The target was an exported protein from Gammaproteobacteria, or possibly one domain of it. Its binding site lay across helices and adjoining loops, where hydrophobic side chains sat among polar and charged ones.

Target sequence: MTIMFAMIICLPAVSFTSSASEPVAVSKELKQQLLGSSVYIQIFKEERTLELYARLQGEYRLVQSYRICEFSGGLGPKRREGDFKSPEGFYTIDMRHLKPDSKFYRAINIGFPNDYDKSQGYSGKYLMIHGACKSIGCYAMTDAYMDEIFNYVQTAFIFGQEKVDISIYPFRMTEQNMQRHRNSSDYSFWRQLQPGYAYFAKNRMPPSVSVINGQYVLSRPPTSSTPTSQYAMTKSDALTKSNTLAKTE

Starting minibinder, 88 residues: SEEEFIEKRNELLFLALLLYYELREKGENPALQEQLRRAAILMIIDHPPSEEEVEESFERFGMGEDQRAKIREAHKEVAALAEEQARQ

A model of the two together, with the target as the first chain:
């Protein structure tokens, strides 16, 4: 009479919490003080998250994380008009990308196509971050979230920021998430984005990205002020100096 | 160009006036209201926009009639303050 005892080996659970956790948002009081500071936007498609950062004492701090109401076309870059995809890549906007009165409430044009998209022959127009929670190819937010995002971006421009960077990633580009997606047909494209993600995660400064030979290339930030360094002074003083320079030009 | 710089500055003026109006009506953020009002006064003193420039800015932003009315009301208030400040 053979009694087989099956020994249950209890292996320790392997944690999959490798995603860089969202940094803690600043206090409500500090959020109000950061209206008018330089801003930076990150978007993560898989996590359905838009992160708004504002500059404080030489680094960018999380003002608020917003859930994206709707985007389309799954992961991967937008390649052509009518493909119903929301873009991925490094975008830069100025104040003329702001649409204070849009049929989808308020909107920010993200500037598709950028230099990378053009180098690939990609097409499309009017890709937006906007309100009203409905989208084909845009990034739709609730009206309340869009009001907050719009106000931070517009005050950044009013008080001297010339350009706002928007980095749009397929997901939080941790080593673990890159490994999870290594078999995607978009993986080689995502390998071009990941250095910009890692740069911000480490330095809390927007990545400086160029397009060289049809590829995104992370570059070092300038070691000196931009040619418009008078714009980086106090919010009111920057506007005053800009007006004075207009008279002399 | 100088023309492009003036256009950009007029557009900044309009963003400032619109946000100023909205904060004033809600009774919110008096420090930001003061900063926006002061910035708008200085912009108007340096270059009061013509009616043509106002219309061009409205078209370039794609502003609807409600937002245009808000900006014109705030502009009237701030331009009066700018005139008084310029006489000193």
């Amino acid at each position: 009479m053979t009694i087989m005892f099956a020994m249950i080996i209890c292996l320790p659970a392997v944690s999959f919490t490798s995603s860089a956790s969202e940094p803690v948002a600043v206090s409500k009081e500090l959020k109000q003080q950061l209206l008018g500071s330089s801003v930076y936007i990150q978007i993560f498609k898989e996590e359905r998250t838009l992160e708004l950062y504002a500059r404080l004492q030489g680094e960018y701090r999380l003002v608020q994380s917003y859930r994206i109401c709707e985007f389309s076309g799954g992961l991967g870059p937008k390649r052509r008009e009518g493909d119903f995809k929301s873009p991925e890549g490094f975008y830069t906007i100025d104040m003329r990308h702001l649409k204070p009165d849009s049929k989808f409430y308020r909107a920010i044009n993200i500037g598709f196509p950028n230099d990378y998209d053009k180098s690939q022959g990609y097409s499309g127009k009017y890709l937006m971050i906007h309100g009203a929670c409905k989208s084909i190819g845009c990034y739709a937010m609730t009206d309340a979230y869009m009001d907050e995002i719009f106000n931070y971006v517009q005050t950044a421009f009013i008080f001297g920021q010339e350009k706002v960077d928007i980095s749009i990633y397929p997901f939080r580009m941790t080593e673990q998430n890159m490994q999870r997606h290594r078999n995607s047909s978009d993986y080689s494209f995502w390998r071009q984005l990941q250095p910009g993600y890692a740069y911000f995660a480490k330095n809390r400064m927007p990545p400086s990205v160029s397009v060289i030979n049809g590829q995104y290339v992370l570059s070092r930030p300038p070691t000196s002020s931009t040619p418009t360094s008078q714009y980086a002074m106090t919010k009111s003083d920057a506007l005053t100096k800009s007006n004075t320079l207009a008279k002399t030009e | 160009s100088e023309e492009e710089f003036i256009e950009k500055r007029n557009e900044l003026l309009f963003l400032a006036l619109l946000l100023y109006y909205e904060l004033r009506e809600k009774g919110e953020n008096p420090a930001l209201q003061e900063q926006l009002r002061r910035a708008a006064i200085l912009m108007i003193i340096d270059h009061p926009p013509s009616e043509e420039e106002v219309e061009e800015s409205f078209e370039r932003f794609g502003m609807g009639e409600d937002q245009r009315a808000k900006i014109r009301e705030a502009h009237k208030e701030v331009a009066a303050l700018a005139e008084e400040q310029a006489r000193q």

All structures and effects reported here came from computational prediction of the interface, and none was measured.

At the start, binder helix 1 lay against target M95, R96, L98, Q154, F157 and I158 and formed a salt bridge with R106. Helix 2 met target I158 and F159, while helices 3 and 4 and the loop between them reached target P100 and D101. Each round began from the best design so far and was compared with it.

## Round 1: I45E

I45E, in helix 2, left predicted affinity about the same and was not kept. Neither isoleucine nor glutamate made a consistent contact with the target, which probably explained why the added charge was tolerated.

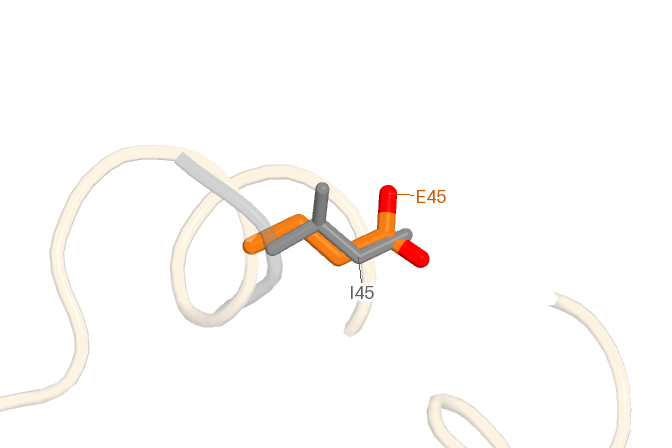
The I45E site, with no target residue near enough to draw; close-ups show the old side chain in gray, the new one in orange and target residues in blue. Each close-up shows one of several predicted models, with close polar atoms joined by dashes; some don't hold up in repeat predictions, and the text doesn't count them.

## Round 2: L15A

Predicted affinity fell with L15A, in helix 1, and leucine was retained. It had rested against target L98 and I158. Alanine touched I158 and Q154 but no longer reached L98, the binder shifted, and binder L19 lost target Q154. A methyl group was probably too small to fill this hydrophobic patch.

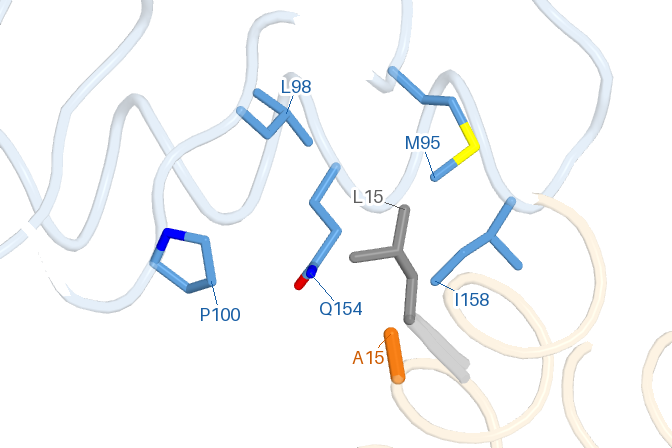
L15A with target M95, L98, P100, Q154 and I158.

## Round 3: A39F

The helix 2 mutation A39F had little effect on predicted affinity and was set aside. Alanine had no stable target contact, whereas phenylalanine reached target I158 as the binder changed position. The extra hydrophobic contact brought no net benefit.

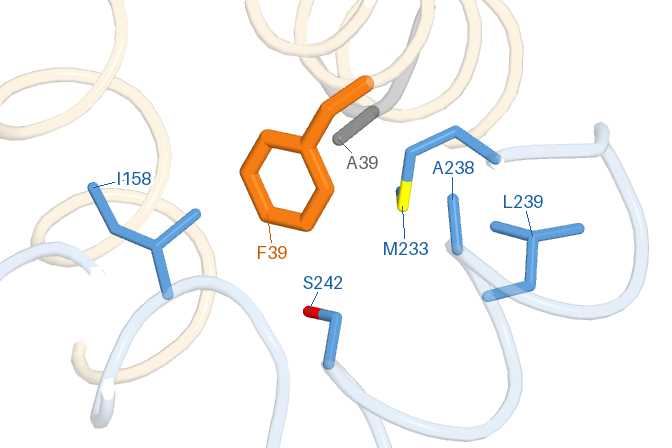
A39F with target I158, M233, A238, L239 and S242.

## Round 4: F61V

With F61V, in helix 3, predicted affinity rose sharply, and the variant became the best design so far. Both side chains lay against target P100. Elsewhere, binder F5 and K8 gained contact with target Y231, and K8 also with R96, while binder G64 and Q67 lost target D101. The smaller valine may have let the binder seat better, although the contacts did not clearly explain so large a gain.

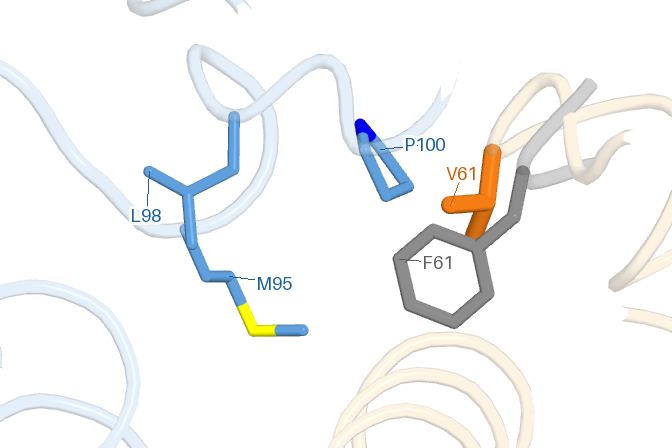
F61V with target M95, L98 and P100.

## Round 5: R38Q

R38Q, in helix 2, caused a large decrease in predicted affinity and was discarded. Arginine had only grazed target A238, L239 and S242, yet the glutamine variant could not be placed on the target with confidence. Arginine's charge or length may have mattered, but its faint contacts left the result unexplained.

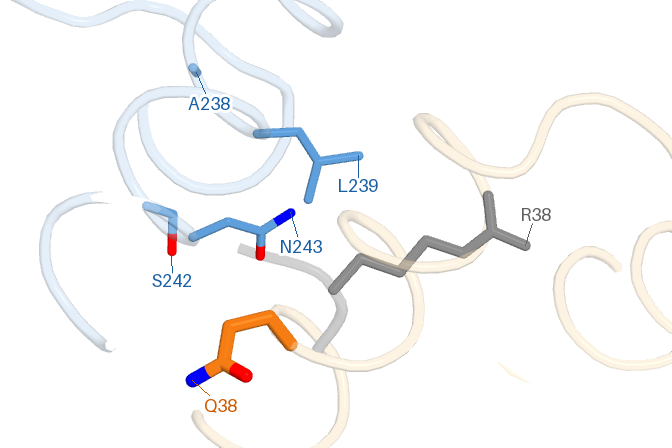
R38Q with target A238, L239, S242 and N243.

## Round 6: R9W

Predicted affinity fell steeply with R9W, in helix 1, so arginine stayed. It had donated a hydrogen bond to the backbone of target Y231, whereas tryptophan found no lasting partner. The binder moved, and its F5, K8 and L12 also lost Y231. The bulky, rigid ring may have been incompatible with the earlier placement.

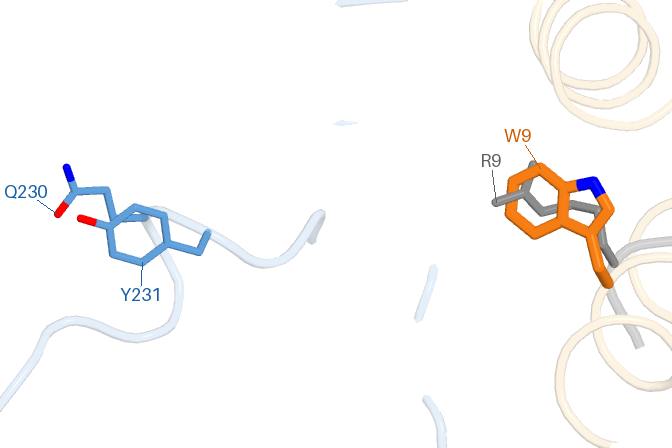
R9W with target Q230 and Y231.

## Round 7: Q35R

Q35R, in helix 2, increased predicted affinity and was carried forward. Glutamine had contacted target F159 and K235. Arginine kept F159 and added a hydrogen bond to the backbone of target L35, a plausible benefit of a longer donor side chain. Binder K8, R9 and L12 lost their contacts with target Y231, suggesting that these were dispensable and did not by themselves explain the R9W result.

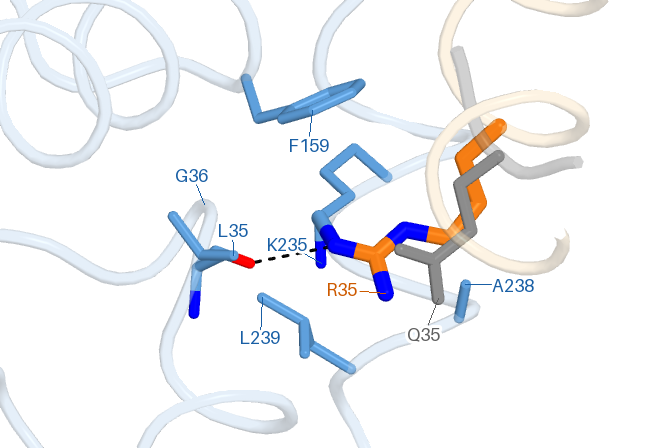
Q35R with target L35, G36, F159, K235, A238 and L239.

## Round 8: L15F and M63F

L15F, in helix 1, was combined with M63F, in the loop after helix 3. Predicted affinity rose, and both were kept. Binder L15 had by then touched only target I158, whereas F15 spanned M95, L98, P100, F150 and I158. Binder position 63 met target P100 before and after. Fuller coverage of the hydrophobic patch was a likely contributor, consistent with L15A, but neither mutation was tested alone.

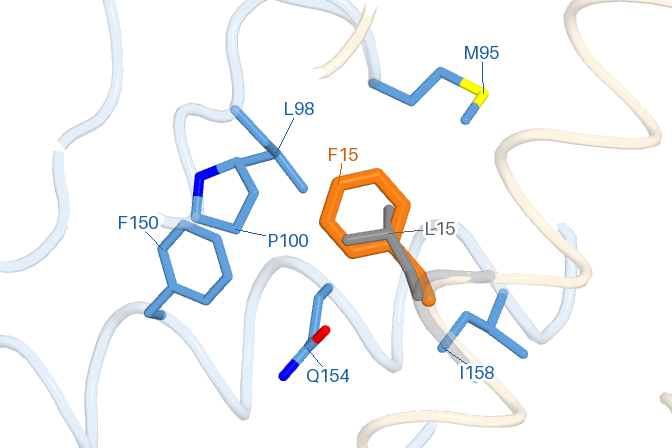
L15F with target M95, L98, P100, F150, Q154 and I158.

## Round 9: E4S

Predicted affinity held steady with E4S, in helix 1, and the mutation was not adopted. Glutamate and serine each only brushed target R96, so the negative charge at this peripheral position appeared to contribute little.

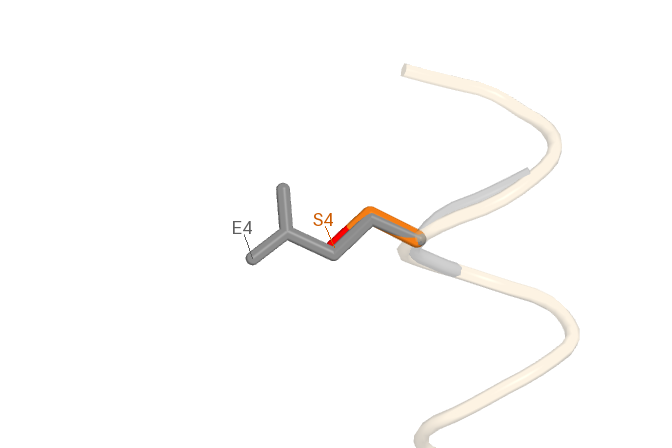
E4S, with the old binder overlaid on the new pose and no target residue near enough to draw.

## Round 10: K8I

K8I, in helix 1, made no appreciable difference to predicted affinity, and lysine remained. Isoleucine preserved the contact with target R96 and added Y231, while binder L42 picked up target K241 and S242. As with A39F, the additional contacts gave no evident advantage.

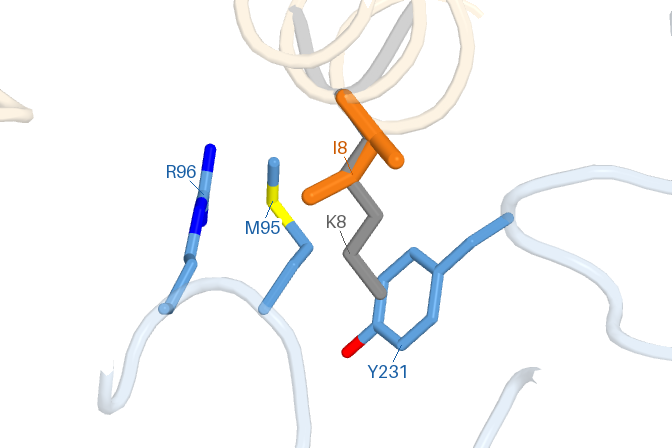
K8I with target M95, R96 and Y231, the old binder overlaid on the new pose.

## Round 11: L12E and F15M

Together, the helix 1 mutations L12E and F15M decreased predicted affinity, and neither was kept. Binder L12 had contacted target M95, F157 and I158; glutamate retained only M95 of these and formed a salt bridge with target K235. Methionine preserved most contacts of binder F15 but exchanged target I158 for Q154. Losing I158 at both positions, or placing a charge beside hydrophobic residues, may have been costly, but the two effects could not be separated.

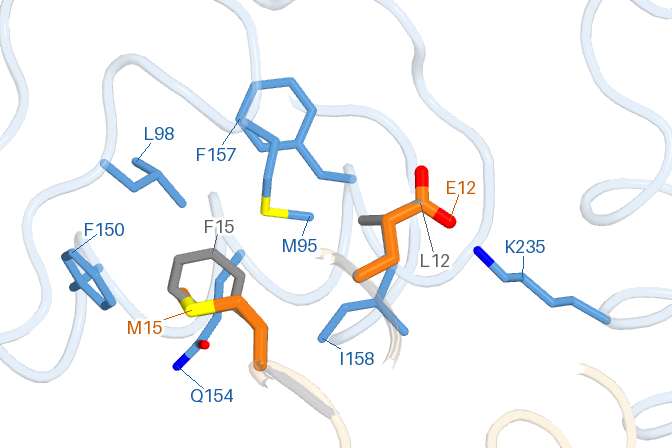
L12E and F15M with target M95, L98, F150, Q154, F157, I158 and K235, the old binder overlaid on the new pose.

## Round 12: E11N

After E11N, in helix 1, predicted affinity was essentially unchanged, and the best design so far stood. Asparagine touched target M95 in place of glutamate's salt bridge with R96. Binder E7 also lost its salt bridge with R96, and binder K8 its contact. However, binder R60 no longer sat near that like charge, so reduced repulsion may have offset the losses, or the bridges may have contributed little.

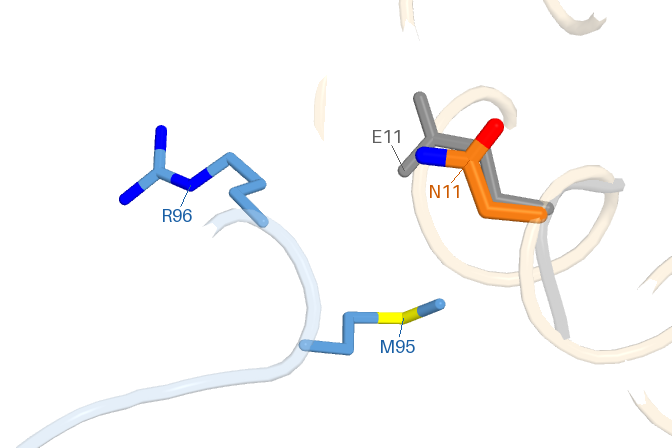
E11N with target M95 and R96.

## Round 13: L12T

L12T, in helix 1, left predicted affinity at a similar level and was not retained. Threonine lost leucine's contact with target F157 but kept M95 and I158. A smaller, uncharged side chain therefore seemed sufficient here, and the F157 contact dispensable.

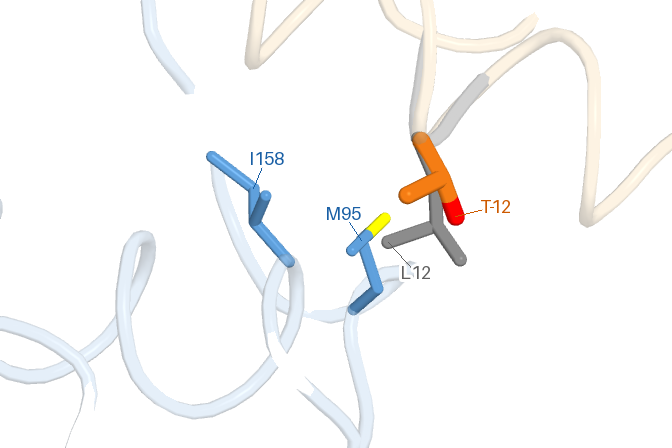
L12T with target M95 and I158, the old binder overlaid on the new pose.

## Round 14: L19D

A large fall in predicted affinity followed L19D, in helix 1, and it was discarded. Leucine had lightly touched target N151, Q154 and T155, and aspartate made similarly faint contact with N151, Q154 and I158. The binder shifted, and its R35 lost the hydrogen bond to target L35. Direct contacts explained little, but partly shielding a carboxylate from water may have destabilized the arrangement.

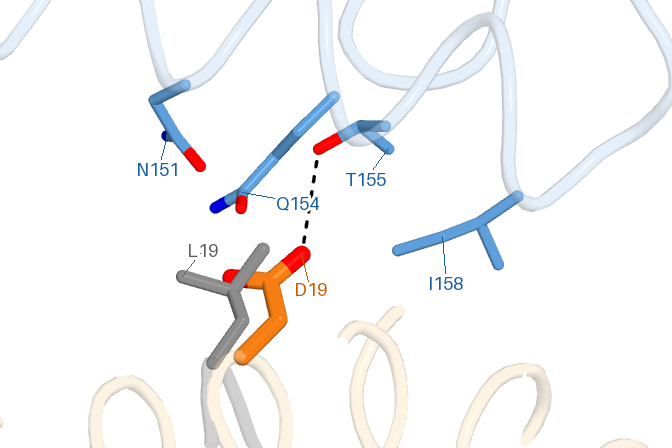
L19D with target N151, Q154, T155 and I158.

## Round 15: L32F

Predicted affinity stayed about level with L32F, in helix 2, and leucine was kept. Both side chains met target L35 and F159. Phenylalanine also reached target T155, and binder A39 gained F159. The position apparently had room for a ring without needing one.

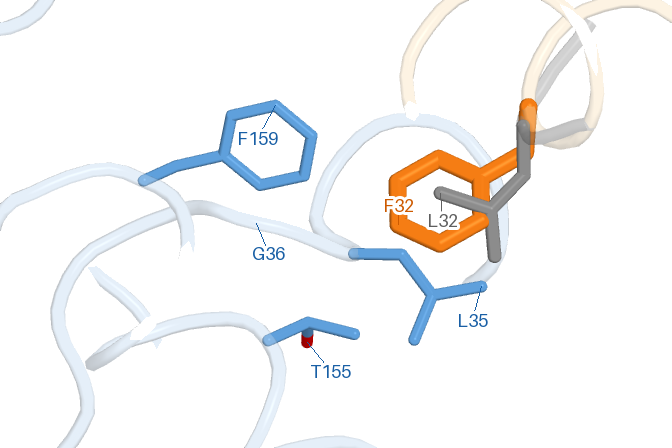
L32F with target L35, G36, T155 and F159, the old binder overlaid on the new pose.

## Round 16: L36F

L36F, in helix 2, decreased predicted affinity and was not carried forward. Phenylalanine retained leucine's contacts with target I158 and F159 and added T155, but the binder shifted and its L32 lost F159. The ring probably crowded a spot that leucine already filled.

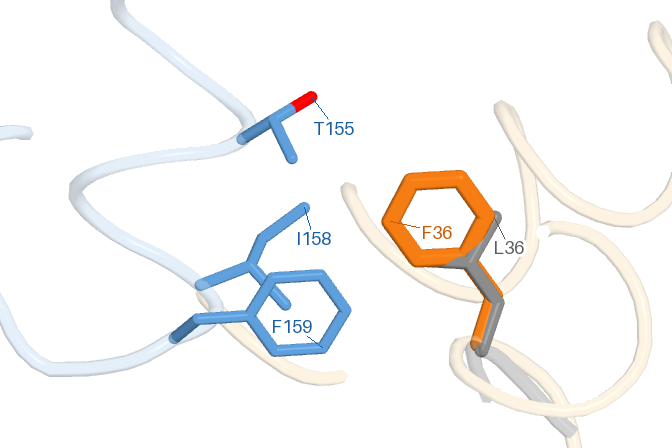
L36F with target T155, I158 and F159.

## Final design and target preferences

The best design overall came from round 8 and carried L15F, Q35R, F61V and M63F. Its interface was modelled with confidence, and its predicted affinity was far above that of the start.

Final sequence: SEEEFIEKRNELLFFALLLYYELREKGENPALQERLRRAAILMIIDHPPSEEEVEESFERVGFGEDQRAKIREAHKEVAALAEEQARQ

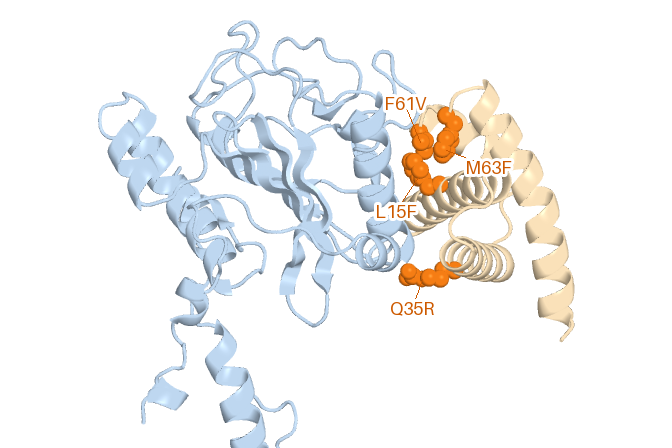
The final complex, with the target in pale blue, the binder in pale orange and side chains that differ from the start as orange spheres.

The predictions favored a hydrophobic binder face over target M95, L98, P100, F150, I158 and F159. This called for a large nonpolar side chain at binder position 15, with F15 and F63 favored as a pair, along with leucine at 36 and valine rather than phenylalanine at 61. Position 12 accepted leucine or threonine, and position 32 leucine or phenylalanine. Around this core, arginine was preferred at binder position 35, where it reached the target backbone, and at 9 and 38 for less clear reasons. The mutations tried at 4, 8, 11, 39 and 45 made little difference.

The predictions argued against alanine at binder position 15, phenylalanine at 36 and the pairing of L12E with F15M, and most strongly against tryptophan at 9, aspartate at 19 and glutamine at 38.